Fitting a nanobody to an acidic surface on a nucleotidyltransferase

A surface crowded with carboxylates is difficult to bind, because each one that is buried needs a partner to replace the water it loses. The site considered here, on a nucleotidyltransferase family protein from an unclassified Salinisphaera, sets aspartates and glutamates beside an exposed strand and a hydrophobic patch on a helix. All structures and binding effects described below are computed, and none has been measured.

Target sequence: MIRADYNPYMHALIENNRRAIAELCRRHRVHRLEVFGSLLRDDFDARDSDVDLIVEFEQDAAHSFENYLALKESLEHLFERSVDLIEPRTIRNRRLRHYIEQSKSSVYDAA

Starting nanobody: DVQLQASGGGSVQAGGSLRLSCVASQNVSLRHAAGWYRQVPGSQRERVALIGRYIIAYAGSVEGRFTISRDNAKNSIYLQMNNLKPEDSAVYYCRARTRRVYWGQGTQVTVSS

Residues are numbered sequentially along each chain, without an antibody numbering scheme. In the starting model, the binder's CDR2 spans the target's hydrophobic patch (Phe65, Tyr68 and Leu69) and the strand carrying Asp84. CDR1 touches target Asp50, CDR3 lies against target Glu76 and the loop from Glu80 to Ser82, and the framework reaches target Glu66 and Glu73. Each trial mutates the best binder so far, called the parent, and is compared with it.

In trial 1, the A33Y and I55Y variant loses much of its predicted affinity. In the parent, binder Ala33 only grazes target Lys72, Glu76 and Ser82, while binder Ile55 rests against target Tyr68 and Ile86. The variant cannot be placed reliably on the target. Crowding by the larger rings is plausible, but neither mutation can be singled out.

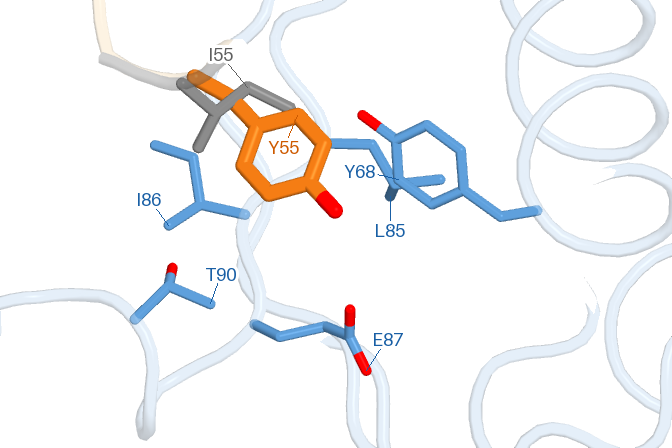
I55Y beside target Tyr68 and Ile86, with the old side chain in gray, the new one in orange and target residues in blue. The close-ups each come from a single predicted structure, whose polar contacts are dashed; the description keeps to bonds found in a majority of the models.

In trial 2, R97K is predicted to be highly detrimental to binding. Binder Arg97 hydrogen-bonds to the backbone of target Glu76 and lies along Glu80, Arg81 and Ser82. With lysine, no dependable complex emerges. Since the positive charge is preserved, the position probably needs the reach or the flat, hydrogen-bonding guanidinium group of arginine.

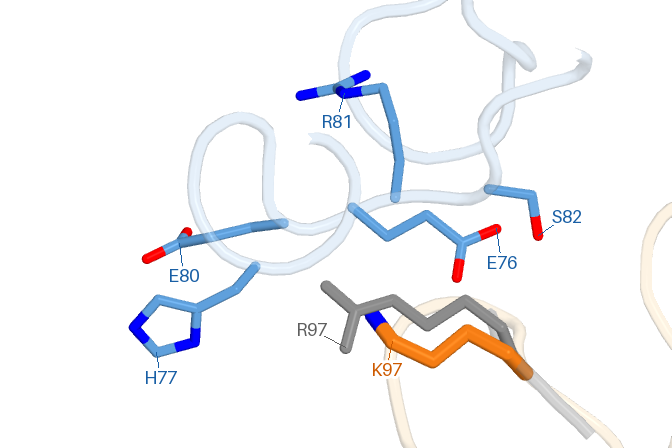
R97K with target Glu76, Glu80, Arg81 and Ser82.

Trial 3 combines R97L and R99H, and the computed result is much weaker binding. Besides Arg97, this removes binder Arg99, which touches target Arg47 but sits near the like charge of target Arg81. The binding geometry becomes uncertain. Any relief of repulsion apparently fails to compensate, and the loss of Arg97 could be explanation enough.

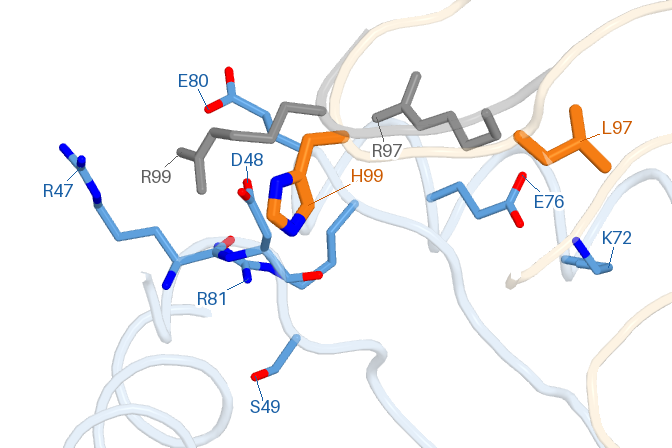
R97L and R99H laid onto the parent's pose, near target Arg47, Glu76, Glu80 and Arg81.

Trial 4 changes the binder by A57K, and predicted binding is enhanced. Binder Ala57 touches only target Phe65. Lysine keeps that contact, extends along Tyr68 and forms a salt bridge with target Glu87. It seems to suit this spot because its methylene groups can cover aromatic rings while its amine reaches a carboxylate. Elsewhere, binder Ala33 gains a backbone hydrogen bond to target Ser82. This variant becomes the parent.

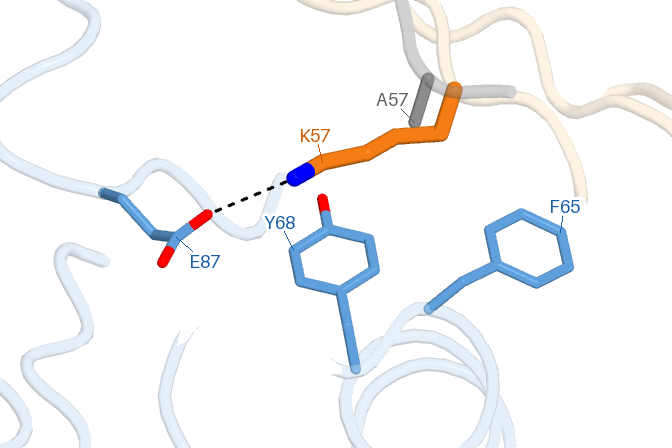
A57K with target Phe65, Tyr68 and Glu87.

In trial 5, the R97F and R99G variant suffers a large loss of predicted affinity. Binder Arg97 in this parent still bonds to the backbone of target Glu76, while Arg99 bonds to the backbone of target Ala46 and pairs with Glu80. Neither phenylalanine nor glycine has a side chain capable of such interactions, which may be why the model finds no convincing fit.

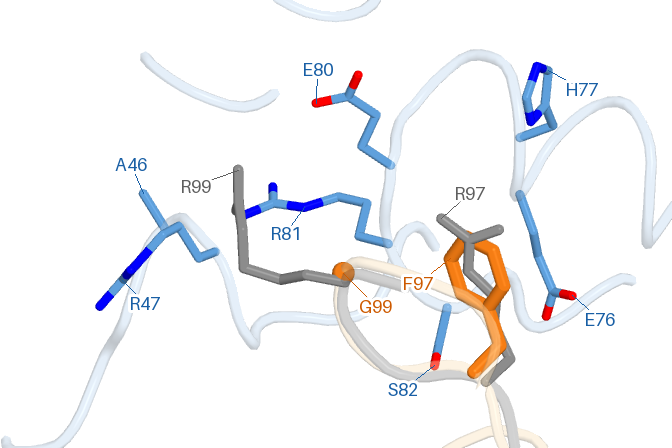
R97F and R99G with target Ala46, Arg47, Glu76 and Glu80.

In trial 6, R53Q with R95Y is expected to be detrimental to binding. Binder Arg53 forms salt bridges with target Asp50, Asp52 and Asp84, whereas glutamine retains only the backbone hydrogen bond to Asp84. Binder Arg95 pairs with target Glu73, whereas tyrosine finds no lasting contact. Although binder Tyr54 gains a backbone bond to Asp84, withdrawing both positive charges from an acidic surface probably costs more. The share of each mutation is unknown.

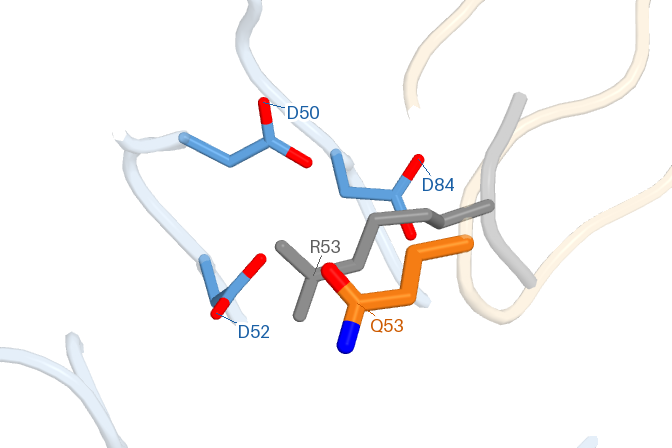
R53Q with target Asp50, Asp52 and Asp84.

For L50K and Y54L, in trial 7, the computation gives far weaker binding. Binder Leu50 lies against target Leu69 and Lys72, and binder Tyr54 covers target Asp84, Ile86 and Leu96. The variant has no trustworthy pose to inspect. A lysine at position 50 might be repelled by Lys72, and a leucine at 54 would offer Asp84 no polar partner.

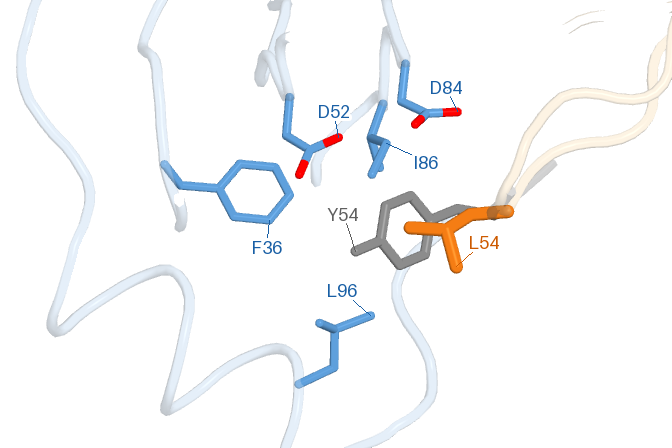
Y54L superimposed on the parent's pose, with target Phe36, Asp52, Asp84, Ile86 and Leu96.

Trial 8 introduces K57V, and modelled binding is severely impaired. Valine still touches target Phe65 and Tyr68 but cannot form the salt bridge to Glu87. Nearby, binder Ile55 loses contact with target Tyr68, and binder Tyr54 gains contact with target Asp52. This single substitution suggests that covering the rings is insufficient and that the charged tip of Lys57 supplies much of its value.

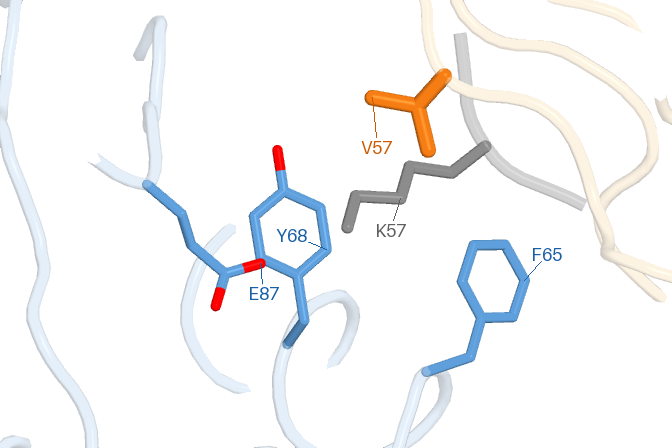
K57V with target Phe65, Tyr68 and Glu87.

In trial 9, the R53Y and T98D variant is predicted to lose a great deal of affinity. Binder Tyr53 gives up arginine's salt bridges to the aspartates and reaches target Arg41 and the backbone of Asp42. Binder Asp98, like the threonine before it, only skims the target, but adds negative charge near an acidic site. Binder Tyr54 gains contacts, yet in the framework Tyr37 loses its hydrogen bond to target Glu73 and Arg47 its salt bridge to target Glu66. The new contacts appear to be a poor exchange.

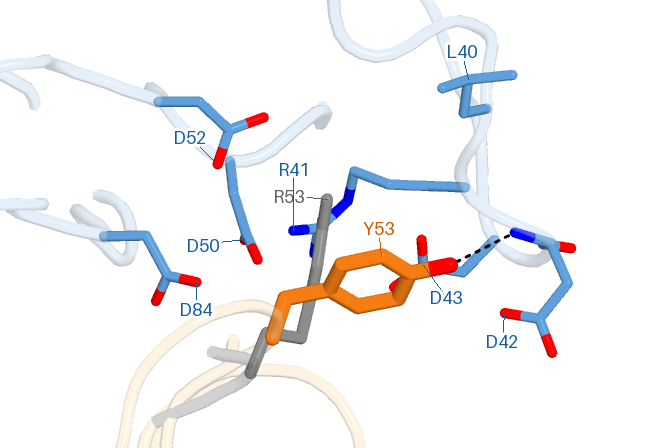
R53Y with target Arg41, Asp42, Asp50, Asp52 and Asp84.

In trial 10, L50V with Y54K is predicted to be beneficial. Binder Val50 keeps the contact with target Leu69 and leaves Lys72. Binder Lys54 gives up target Leu96 but lies against Phe36, Asp84 and Ile86, adding a salt bridge to Asp52 and a backbone hydrogen bond to Asp84. That bridge is an attractive explanation, although neither mutation is tested alone. The gain comes even though binder Ile55 parts from target Tyr68 and binder Arg97 exchanges its bond to the Glu76 backbone for contact with target Arg81. Both mutations are carried forward.

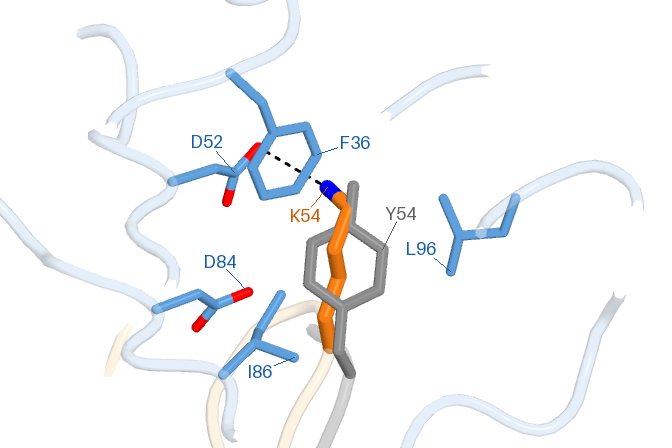
Y54K with target Phe36, Asp52, Asp84 and Ile86.

Trial 11 pairs A33S with R53Q, and the computed result is tighter binding. Binder Ser33 keeps alanine's backbone bond to target Ser82, and its small hydroxyl adds hydrogen bonds to target Lys72 and Glu76. Binder Gln53 loses the salt bridge to target Asp50 but still touches that residue and keeps the backbone bond to Asp84. Both mutations pass into the new parent.

R53Q also appears in the unfavorable trial 6, with a different companion and background. Here Lys54 already pairs with target Asp52, and Arg53 bridges only to Asp50, so the arginine may have become easier to spare. Whether glutamine itself helps is unresolved.

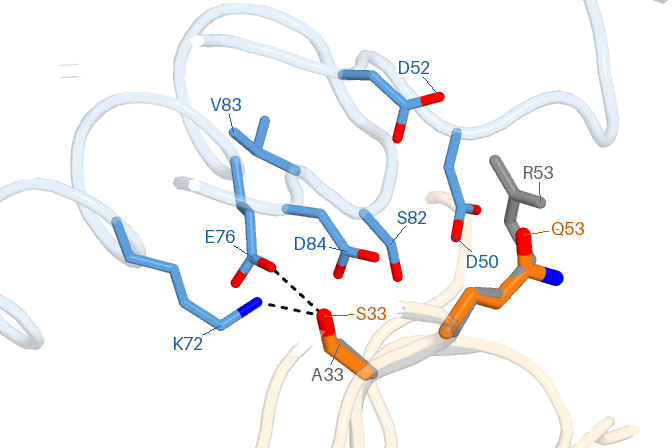
A33S and R53Q with target Asp50, Lys72, Glu76, Ser82 and Asp84.

Trial 12 alters the binder by S33K and K57F, and predicted binding is greatly impaired. No reliable complex is obtained. Lysine is probably too long for the space that binder Ser33 occupies, and it would bring a positive charge toward target Lys72. Phenylalanine at 57 cannot pair with target Glu87, so either mutation could be responsible.

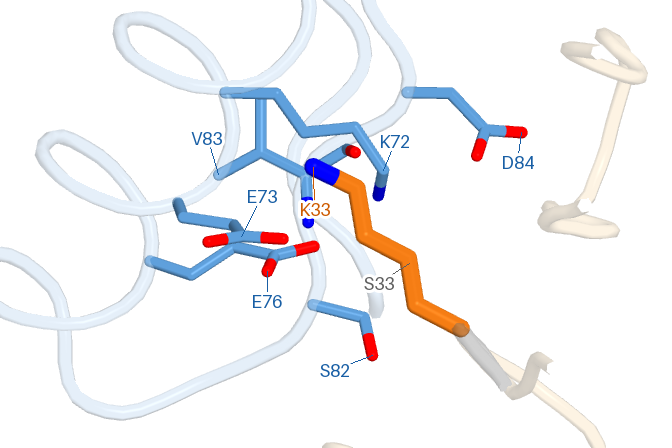
S33K laid onto the parent's pose, among target Lys72, Glu76 and Ser82.

In trial 13, the G52R and K57E variant shows a steep fall in predicted affinity. Binder Gly52 makes only marginal contact with target Asp84, and arginine would need much more room. Glutamate at 57 would face target Glu87 with a like charge where the parent has a salt bridge. Both explanations are inferred from the parent, since the variant's placement is uncertain.

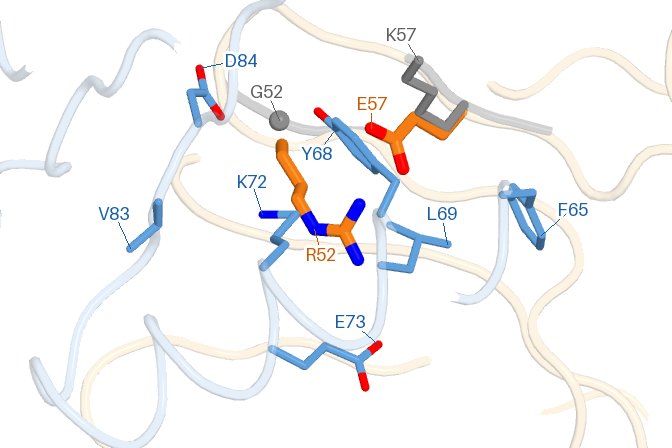
K57E and G52R overlaid on the parent's pose, with target Phe65, Tyr68, Lys72 and Asp84.

In trial 14, I55L with R99I is expected to harm binding. Binder Ile55 rests on target Ile86, whereas leucine shifts to Lys72, Asp84 and Leu85. Binder Ile99 merely brushes target Glu80, losing arginine's contact with target Arg47 and its bond to the Ala46 backbone. A looser hold on that loop may explain the decline, as may placing leucine against charged residues.

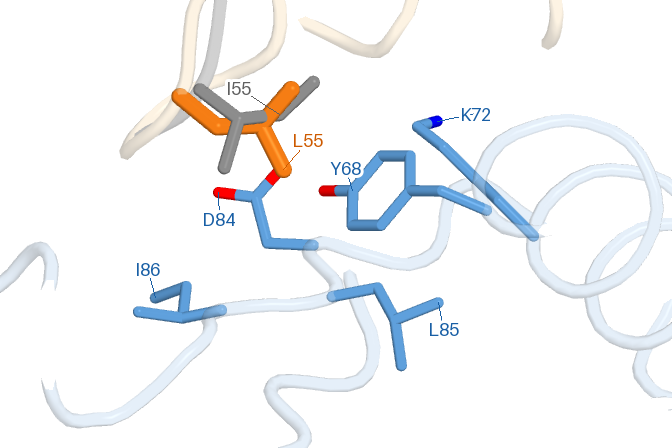
I55L with target Lys72, Asp84, Leu85 and Ile86.

For I55T and K57Y, in trial 15, the computation gives weaker binding. Binder Thr55 trades contact with target Ile86 for a hydrogen bond to Asp84. Binder Tyr57 covers target Phe65, Tyr68 and Leu69 and hydrogen-bonds to Tyr68 and the Leu85 backbone, but the Glu87 salt bridge is gone. Binder Lys54 also packs less against target Asp52, and binder Arg97 loses a backbone bond to target Ser82. The added hydrogen bonds seemingly do not repay these losses.

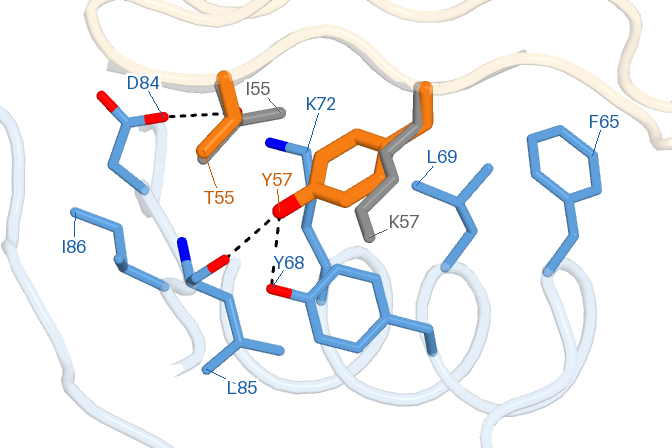
K57Y and I55T with target Phe65, Tyr68, Leu69, Asp84 and Leu85.

Trial 16 introduces T98W, with essentially no net effect on predicted binding. Binder Thr98 lies at the fringe of target Glu80, Arg81 and Ser82, and tryptophan adds only a glancing approach to Asp48. The position appears exposed enough to accept a large ring without profiting from it. The parent is retained.

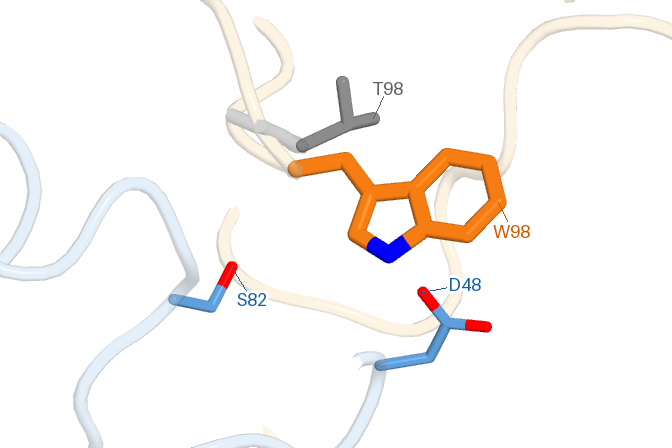
T98W with target Asp48 and Ser82.

In trial 17, the G52R variant loses much of its computed affinity. Although binder Gly52 scarcely meets target Asp84, replacing it leaves no well-defined complex, so this mutation is damaging even without the K57E of trial 13. Glycine may be valuable for the space it leaves or the backbone shape it permits. Comparison with Thr98 shows that sparse contact is a poor guide to whether a position tolerates change.

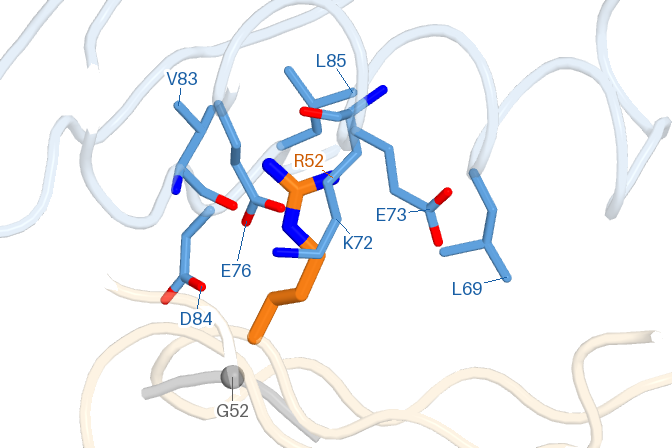
G52R laid onto the parent's pose, near target Leu69, Lys72, Val83 and Asp84.

The best design is the product of trial 11. It carries A33S, L50V, R53Q, Y54K and A57K, has a confidently modelled interface, and is predicted to bind far better than the starting nanobody.

Final sequence: DVQLQASGGGSVQAGGSLRLSCVASQNVSLRHSAGWYRQVPGSQRERVAVIGQKIIKYAGSVEGRFTISRDNAKNSIYLQMNNLKPEDSAVYYCRARTRRVYWGQGTQVTVSS

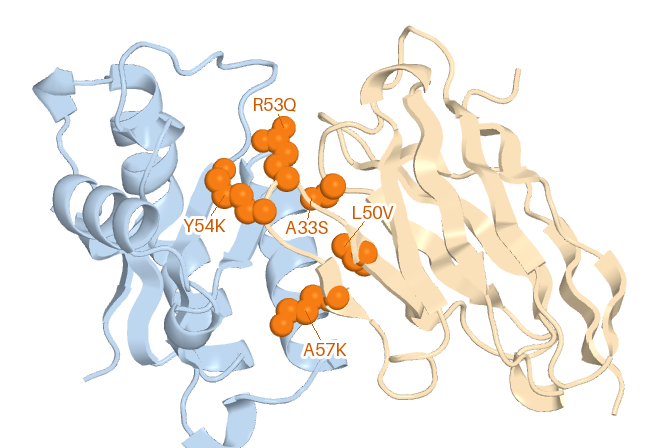
The whole final complex, with the target in pale blue, the binder in pale orange and the side chains that differ from the start as orange spheres.

For this target, the predictions favor long, positively charged side chains that cross hydrophobic surface and end at a carboxylate. Binder Lys57, passing target Phe65 and Tyr68 to reach Glu87, is the best-supported example, and binder Lys54 does likewise at target Asp52. At binder position 97 they favor arginine specifically, lying along target Glu76, Arg81 and Ser82. The preferred design also has a small hydroxyl at 33, a compact hydrophobic residue at 50, glutamine at 53, isoleucine at 55 and arginines at 95 and 99, although these positions, like 54, are tested only in pairs. Binder His32, Tyr37, Arg47 and Ala59 complete the interface and are never varied.

The predictions argue against bulk at binder position 52, and probably at 33, and against giving up Arg97 or the positive charge at 57. No variant with a newly introduced aromatic ring improves on its parent. Modelled binding here seems to depend more on placing each polar group beside a suitable partner than on enlarging the contact surface.